User: The target is 7-carboxy-7-deazaguanine synthase (QueE) from Hyperthermus butylicus.

Target sequence: MSRSARRKTSALNTVLRVVEVFASIQGEGPFTGTYSVFVRLAGCNLRCPFCDTRYAWSLEAGKPLGVEELVEEIARYEPSLVVITGGEPLLQRHPLNSLVEGLESLGLRVQLETNGILPAPARDEQLWRVYHVVSPKDVPVRVPGAKLHPSWVDYARATGRAWFKFLVANEQHVREVAEYVAKLGIPRSRVYIMPLTPEKLDMKELLELHSRIASLAVKWRLNFSPRLHLLVQLP

Starting minibinder: SDEFKKRFEEVVRKMEELIRRYEETGDEKYLEEALRLAEEAVRLARESGDPELISDALNLLAIVLFLLGRFEEADRVLEEAMKIWEEH

This is the structural model for those sequences.
């Protein structure tokens, strides 16, 4: 590989476009309630109508930050969990692997959030060893082009480090999710259903929606994910 | 049809391989080839008239444009894909 090509690869490995870094609690999925630092990466390969982080869609929304600088910033928060989210973090896959390496060298636990369109980590990637919450966007609200890459099911089985999270509003949505995960061979123990929250719910409506979806999770023997940060009014 | 869908899936697999080779080598030639395949997929999808396939092809094109650093083009392609989906 030429010196020039190697330099391009190094630049991609050392710089991430970052929208924001902040401390909060993980409000969703298997690590709900954990004191976390969130790293929101810029760029997304989908334009979901229900996205609540539209400000992260364009890569131009992010500031370029060096990976070493970012690791140091994250470490100062003393997090129990580092949540890498976005946009779609896997669009910046190469420097993301460098970030994960740095965080793991400090003993920090990492969780990635992804829409699952790009492939699951390969065994030789740093991302192989972190936790993943995969949110397919082709069910129950069908976003065209949002097909879950089949490697995520294989990855979840091989490692036990991936879970699948679905936004639902009613029982018909839950039925569609159940059929989808059964077809793909995703075990119920790896599946979360989570309330699809409209933009302008008051607290009573939000609690009522959580109650309805939690009851459906019990009925359908699926895991329930709250949107806890909304309930406690954290970012 | 089944035959078009099979060809579309073949294009996706080849694009994923080219993206991996780009990540391994830093050689943008692999991304340029992936771009050609994505543009062909869009053309074929439009000829099929299937809105879902058109949206899928546009999303693939956007991924390649994003990796090439052509961000405004990727954003416009994604906006088109969303509009097609909303119409159907």
């Amino acid at each position: 590989m030429s010196r020039s090509a190697r330099r391009k690869t190094s630049a991609l490995n050392t710089v991430l476009r970052v929208v924001e870094v902040f401390a909060s609690i993980q409000g969703e999925g298997p690590f709900t309630g954990t004191y976390s630092v969130f790293v929101r990466l810029a760029g997304c390969n989908l334009r979901c109508p229900f996205c609540d982080t539209r400000y992260a869609w364009s890569l131009e929304a992010g500031k370029p930050l060096g990976v070493e600088e970012l690791v140091e910033e994250i470490a100062r928060y003393e997090p129990s969990l580092v949540v890498i989210t976005g946009g779609e973090p896997l669009l910046q896959r190469h420097p993301l692997n460098s970030l994960v390496e740095g965080l793991e060298s400090l003993g920090l636990r990492v969780q990635l959030e992804t829409n699952g369109i790009l492939p699951a980590p390969a065994r030789d990637e740093q991302l192989w060893r972190v936790y993943h919450v995969v949110s397919p966007k082709d069910v129950p609200v069908r976003v065209p082009g949002a097909k879950l890459h089949p490697s995520w099911v294989d990855y979840a089985r091989a490692t036990g480090r991936a879970w699948f999270k679905f936004l639902v509003a009613n029982e018909q949505h839950v039925r569609e999710v159940a059929e989808y995960v059964a077809k793909l061979g995703i075990p119920r123990s790896r599946v979360y259903i989570m309330p699809l929250t409209p933009e302008k719910l008051d607290m009573k409506e939000l609690l009522e929606l959580h109650s309805r979806i939690a009851s459906l999770a019990v009925k359908w023997r699926l895991n329930f994910s709250p949107r806890l940060h909304l309930l406690v009014q954290l970012p | 049809s089944d035959e078009f869908k099979k060809r579309f899936e073949e294009v996706v697999r080849k694009m994923e391989e080219l993206i991996r080779r780009y990540e391994e080598t830093g050689d943008e030639k692999y991304l340029e080839e992936a771009l050609r395949l994505a543009e062909e997929a869009v053309r074929l999808a439009r000829e099929s008239g299937d809105p879902e396939l058109i949206s899928d092809a546009l999303n693939l094109l956007a991924i390649v444009l994003f990796l090439l650093g052509r961000f405004e083009e990727a954003d416009r392609v994604l906006e088109e894909a969303m509009k097609i989906w909303e119409e159907h």

Reply: Every structure and change in binding described here is a prediction, not a measurement.

User: What do the binder substitutions D56E and F66Y do together?

Reply: Their predicted effect is negative, so the starting design remains the incumbent, the best so far. On binder helix 3, Asp56 hydrogen-bonds to the backbone of target Gly145, and Phe66 rests against target Leu59 and Leu91. A hydroxyl may suit those leucines poorly, but the mutant cannot be placed reliably, and neither substitution is isolated.

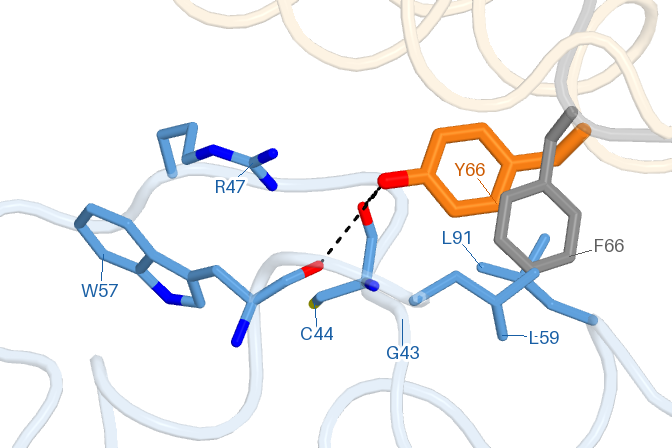
F66Y is shown near target Leu59 and Leu91, with the old side chain gray, the new one orange and target residues blue. Throughout, dashed lines are the polar contacts of just the one model drawn; the description keeps to bonds found in a majority of the models.

User: What about D56E with L67W?

Reply: Predicted binding is essentially unchanged, and the incumbent stays. On helix 3, Leu67 only grazes target Leu91, whereas Trp67 lies against target Leu118. Meanwhile Glu56 loses the hydrogen bond and just brushes target Gly145 and Lys147. A gain and a loss may cancel.

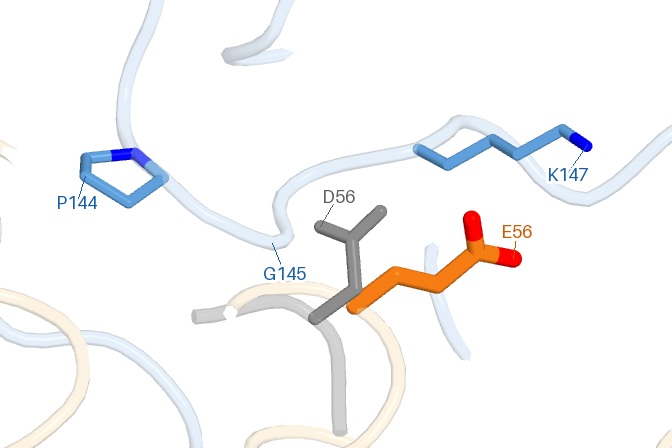
D56E is shown with target Pro144, Gly145 and Lys147.

User: And I19A, E23L and D56E?

Reply: This mutant is predicted to diminish binding and is dropped. On binder helix 1, Ile19 has no lasting target contact, while Glu23 touches target His94 and makes a backbone hydrogen bond to it. No dependable bound structure emerges for the mutant, so the cause is unclear.

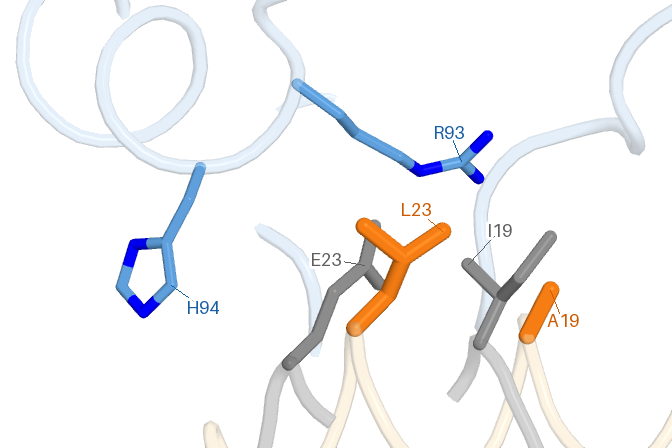
E23L and I19A are shown with target Arg93 and His94.

User: How does D56Y fare alone?

Reply: It is expected to enhance affinity greatly, and it becomes the incumbent. Asp56's hydrogen bond to target Gly145 gives way to Tyr56 packing against target Lys147. An aromatic ring can lie along the hydrocarbon part of a lysine, which plausibly helps here. The gain comes even though binder Glu23 stops packing against target His94.

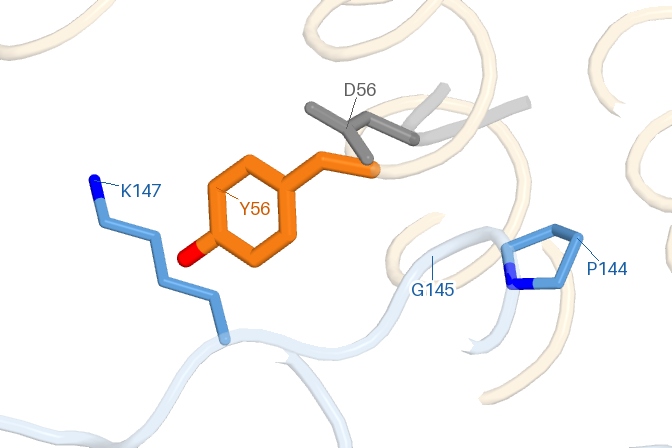
D56Y is shown with target Pro144, Gly145 and Lys147.

User: What happens with Y56E and N59L?

Reply: Predicted binding is much weaker, so neither is kept. In the incumbent, Asn59 on helix 3 hydrogen-bonds to both the backbone and side chain of target Asn45. A leucine side chain cannot make those bonds, and the ring at binder position 56 goes too. Either loss could matter, but the mutant's placement is too uncertain to tell.

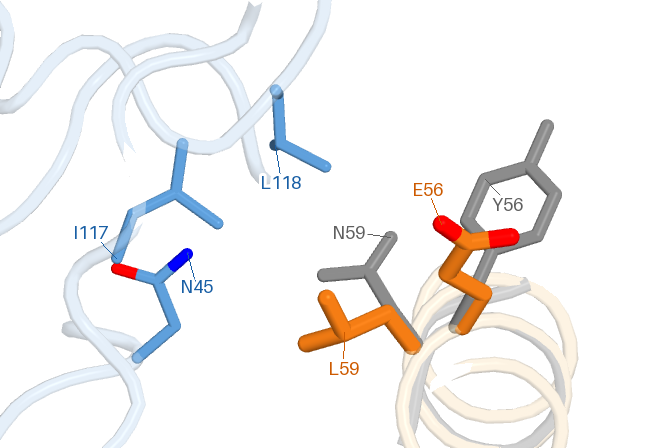
N59L and Y56E are shown with target Asn45, Ile117 and Leu118, with the old binder laid onto the new pose.

User: And Y56E paired with S55A?

Reply: The predicted effect is neutral, leaving the incumbent in place. Ala55 on helix 3 sits against target Pro144 as serine did, suggesting the hydroxyl is dispensable. Glu56 only skims target Gly145 and Lys147, while binder Glu23 gains a backbone hydrogen bond to target His94. Losing Tyr56 is apparently tolerable in this combination, though the contacts do not clearly say why.

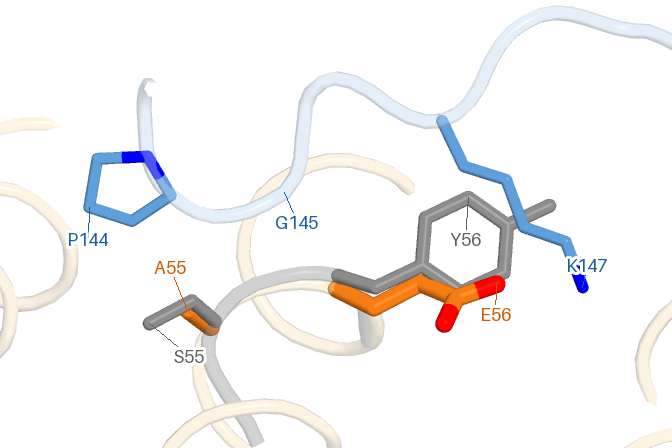
S55A and Y56E are shown with target Pro144, Gly145 and Lys147.

User: What if Y56E comes with M82L?

Reply: That pair is expected to reduce affinity sharply and is discarded. Met82 on helix 4 lies against target Arg47, Pro49 and Pro144. Leu82 keeps the first two but trades Pro144 for target Trp57, and Glu56 loses the packing on target Lys147. The binder shifts, and its Asn59 swaps a hydrogen bond to the backbone of target Asn45 for one to that of Pro144. Methionine's longer, flexible chain may help seat the binder, although M82L is not tested alone.

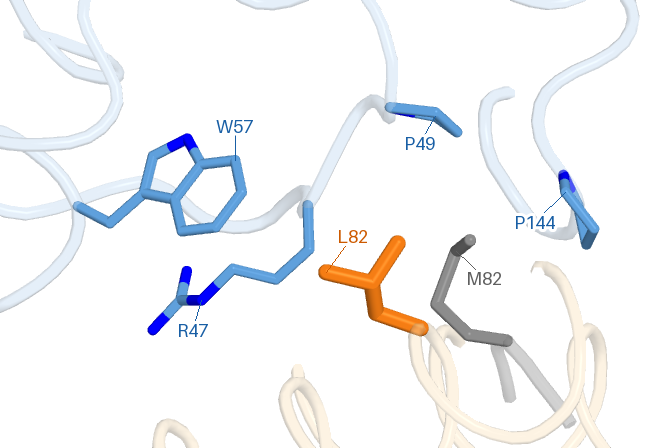
M82L is shown with target Arg47, Pro49, Trp57 and Pro144.

User: What does A62S do?

Reply: It is predicted to boost binding, so Ser62 joins Tyr56 in the incumbent. Ala62 on helix 3 makes no persistent target contact, while serine lightly touches target Asn45. Binder Asn59 also gains packing against target Ile117, and binder Glu23 a backbone hydrogen bond to target His94. A small polar group seems a reasonable neighbour for asparagine, but so faint a contact suggests the benefit is partly indirect.

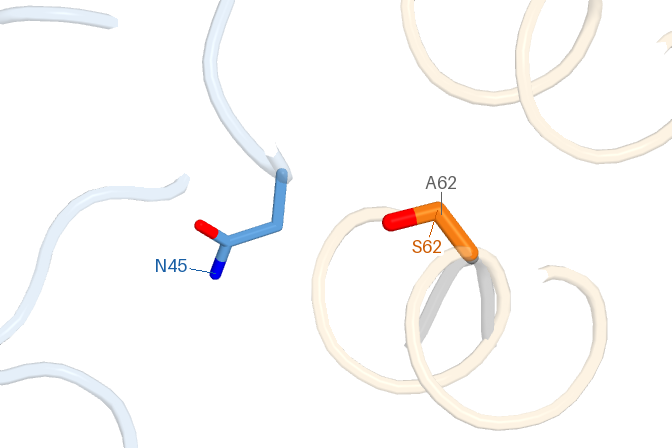
A62S is shown with target Asn45.

User: How about E52D, Y56E and S62A?

Reply: Predicted binding is weaker, and the incumbent holds. Glu52 on helix 3 forms a salt bridge with target Arg142, which the shorter Asp52 lacks. Glu56 still lies against target Lys147, but Ala62 no longer touches target Asn45, and binder Asn59 loses its hydrogen bond to that side chain. The cost cannot be assigned to any one substitution.

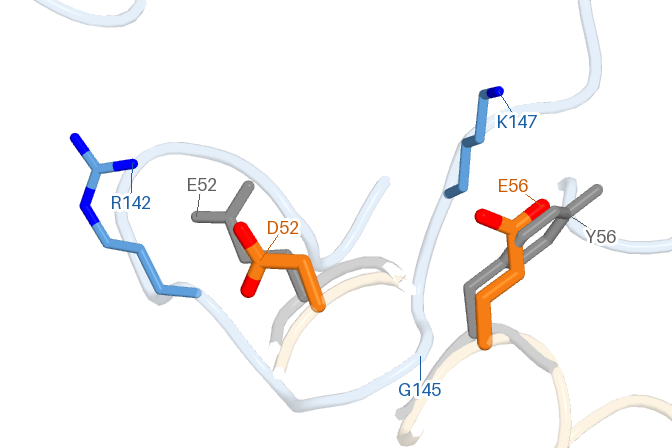
Y56E and E52D are shown with target Arg142, Gly145 and Lys147.

User: And R20Y with Y56E and S62A?

Reply: The predicted effect is strongly negative, so the mutant is set aside. Arg20 on helix 1 has no stable target contact in the incumbent, whereas Tyr56 and Ser62 each brought a predicted gain. Removing them is a plausible cause, but without a trustworthy pose the role of Tyr20 is unknown.

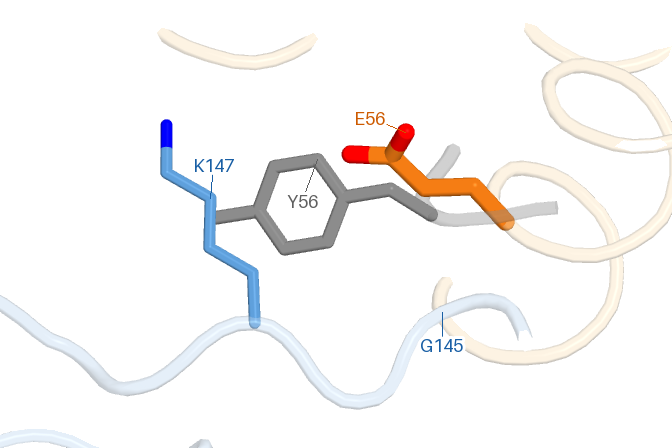
Y56E is shown with target Gly145 and Lys147.

User: What about R20L with Y56E and S62A?

Reply: This is also predicted to diminish binding greatly, and the incumbent stays. Neither Arg20 nor Leu20 steadily engages the target. Glu56 rests on target Gly145 instead of Lys147, and Ala62 loses touch with target Asn45. Hydrogen bonds from binder Glu16, Glu23 and Asn59 to target His149, His94 and Asn45, respectively, disappear, and binder Glu72 nears the like-charged target Glu60. Added packing by binder Trp85 on target Pro49 and Val143 apparently cannot compensate.

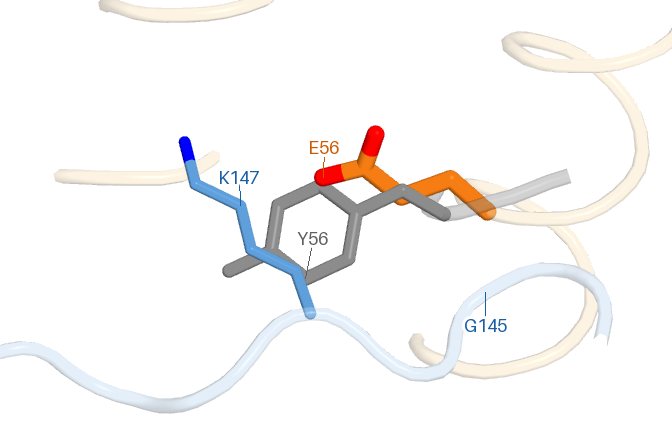
Y56E is shown beside target Gly145 and Lys147.

User: What comes of E16L, E52D and F71W?

Reply: Predicted binding is stronger, and all three enter the incumbent. On helix 4, Phe71 contacts target Leu59, while the larger Trp71 spreads across target Arg17, Leu59 and Glu60. On helix 1, Leu16 gives up Glu16's hydrogen bond to target His149 for glancing contacts with target Leu118, Pro119 and His149. Asp52 again lacks the salt bridge to target Arg142. Tryptophan's broader coverage is an appealing explanation, but the credit belongs to the combination.

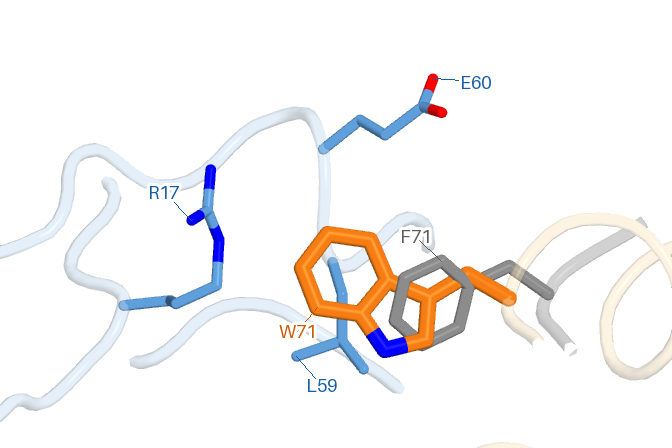
F71W is shown with target Arg17, Leu59 and Glu60.

User: How does E23Q do?

Reply: It is expected to reduce affinity, so Glu23 stays. In the incumbent, this helix 1 glutamate forms a salt bridge with target Arg93. Glutamine preserves the packing against Arg93 and the backbone hydrogen bond to target His94, but carries no charge. The lost charge pairing is the likely cause, despite new contacts elsewhere, such as binder Arg20 bonding to the backbone of target Ala120.

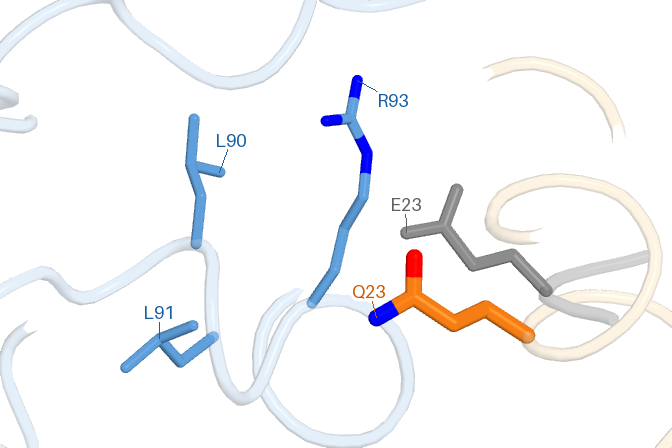
E23Q is shown with target Leu90, Leu91 and Arg93.

User: And L78Q?

Reply: Predicted binding is far weaker, and Leu78 is retained. This helix 4 leucine nestles against target Asn45 and Arg47. Gln78 keeps those contacts and adds a hydrogen bond to the Asn45 backbone, but binder Asn59 loses its bonds to Asn45, and binder Glu23 its bond to target His94. Glutamine may compete with Asn59 for the same partner, at a cost that new bonds to target Ser4 and Lys8 do not repay.

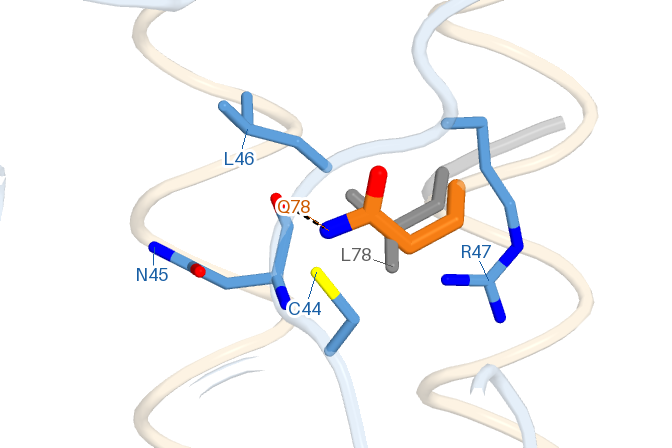
L78Q is shown with target Cys44, Asn45, Leu46 and Arg47.

User: Which design is best overall?

Reply: The incumbent carrying E16L, E52D, D56Y, A62S and F71W. Its predicted binding is far stronger than the starting design's, and its interface is modelled with confidence.

Final sequence: SDEFKKRFEEVVRKMLELIRRYEETGDEKYLEEALRLAEEAVRLARESGDPDLISYALNLLSIVLFLLGRWEEADRVLEEAMKIWEEH

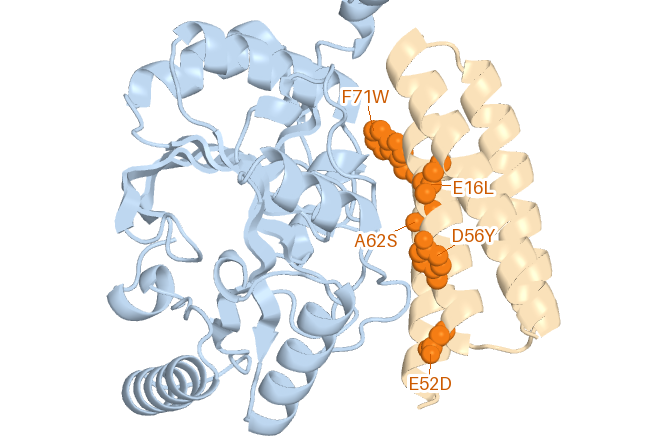
The whole final complex is shown with the target pale blue, the binder pale orange and side chains that differ from the start as orange spheres.

User: What does this target want from a binder?

Reply: The predictions favor a polar contact surrounded by hydrophobic packing from helices 3 and 4. Binder Asn59 supplies an amide for target Asn45, with a small serine at position 62 and a nonpolar leucine at 78 nearby. Binder Ile63 and Phe66 cover target Leu59, Leu91 and Leu118, while binder Met82, Trp85 and a small residue at 55 meet target Pro144. Aromatic rings are favored at 56, against target Lys147, and at 71, although Trp71 is only tested in combination. Acidic binder residues Glu23 and Asp75 pair with target Arg93 and Arg47, respectively. Binder positions 63, 75 and 85 are never varied, so their roles rest on modelled contacts alone.

The predictions argue against neutralizing Glu23 or placing glutamine at 78 and, less certainly, against Leu59, Tyr66 or Leu82 in the binder. No mutant with Glu56 improves on its incumbent. They also favor preserving the bonds to target Asn45 over adding a hydrogen bond that displaces them.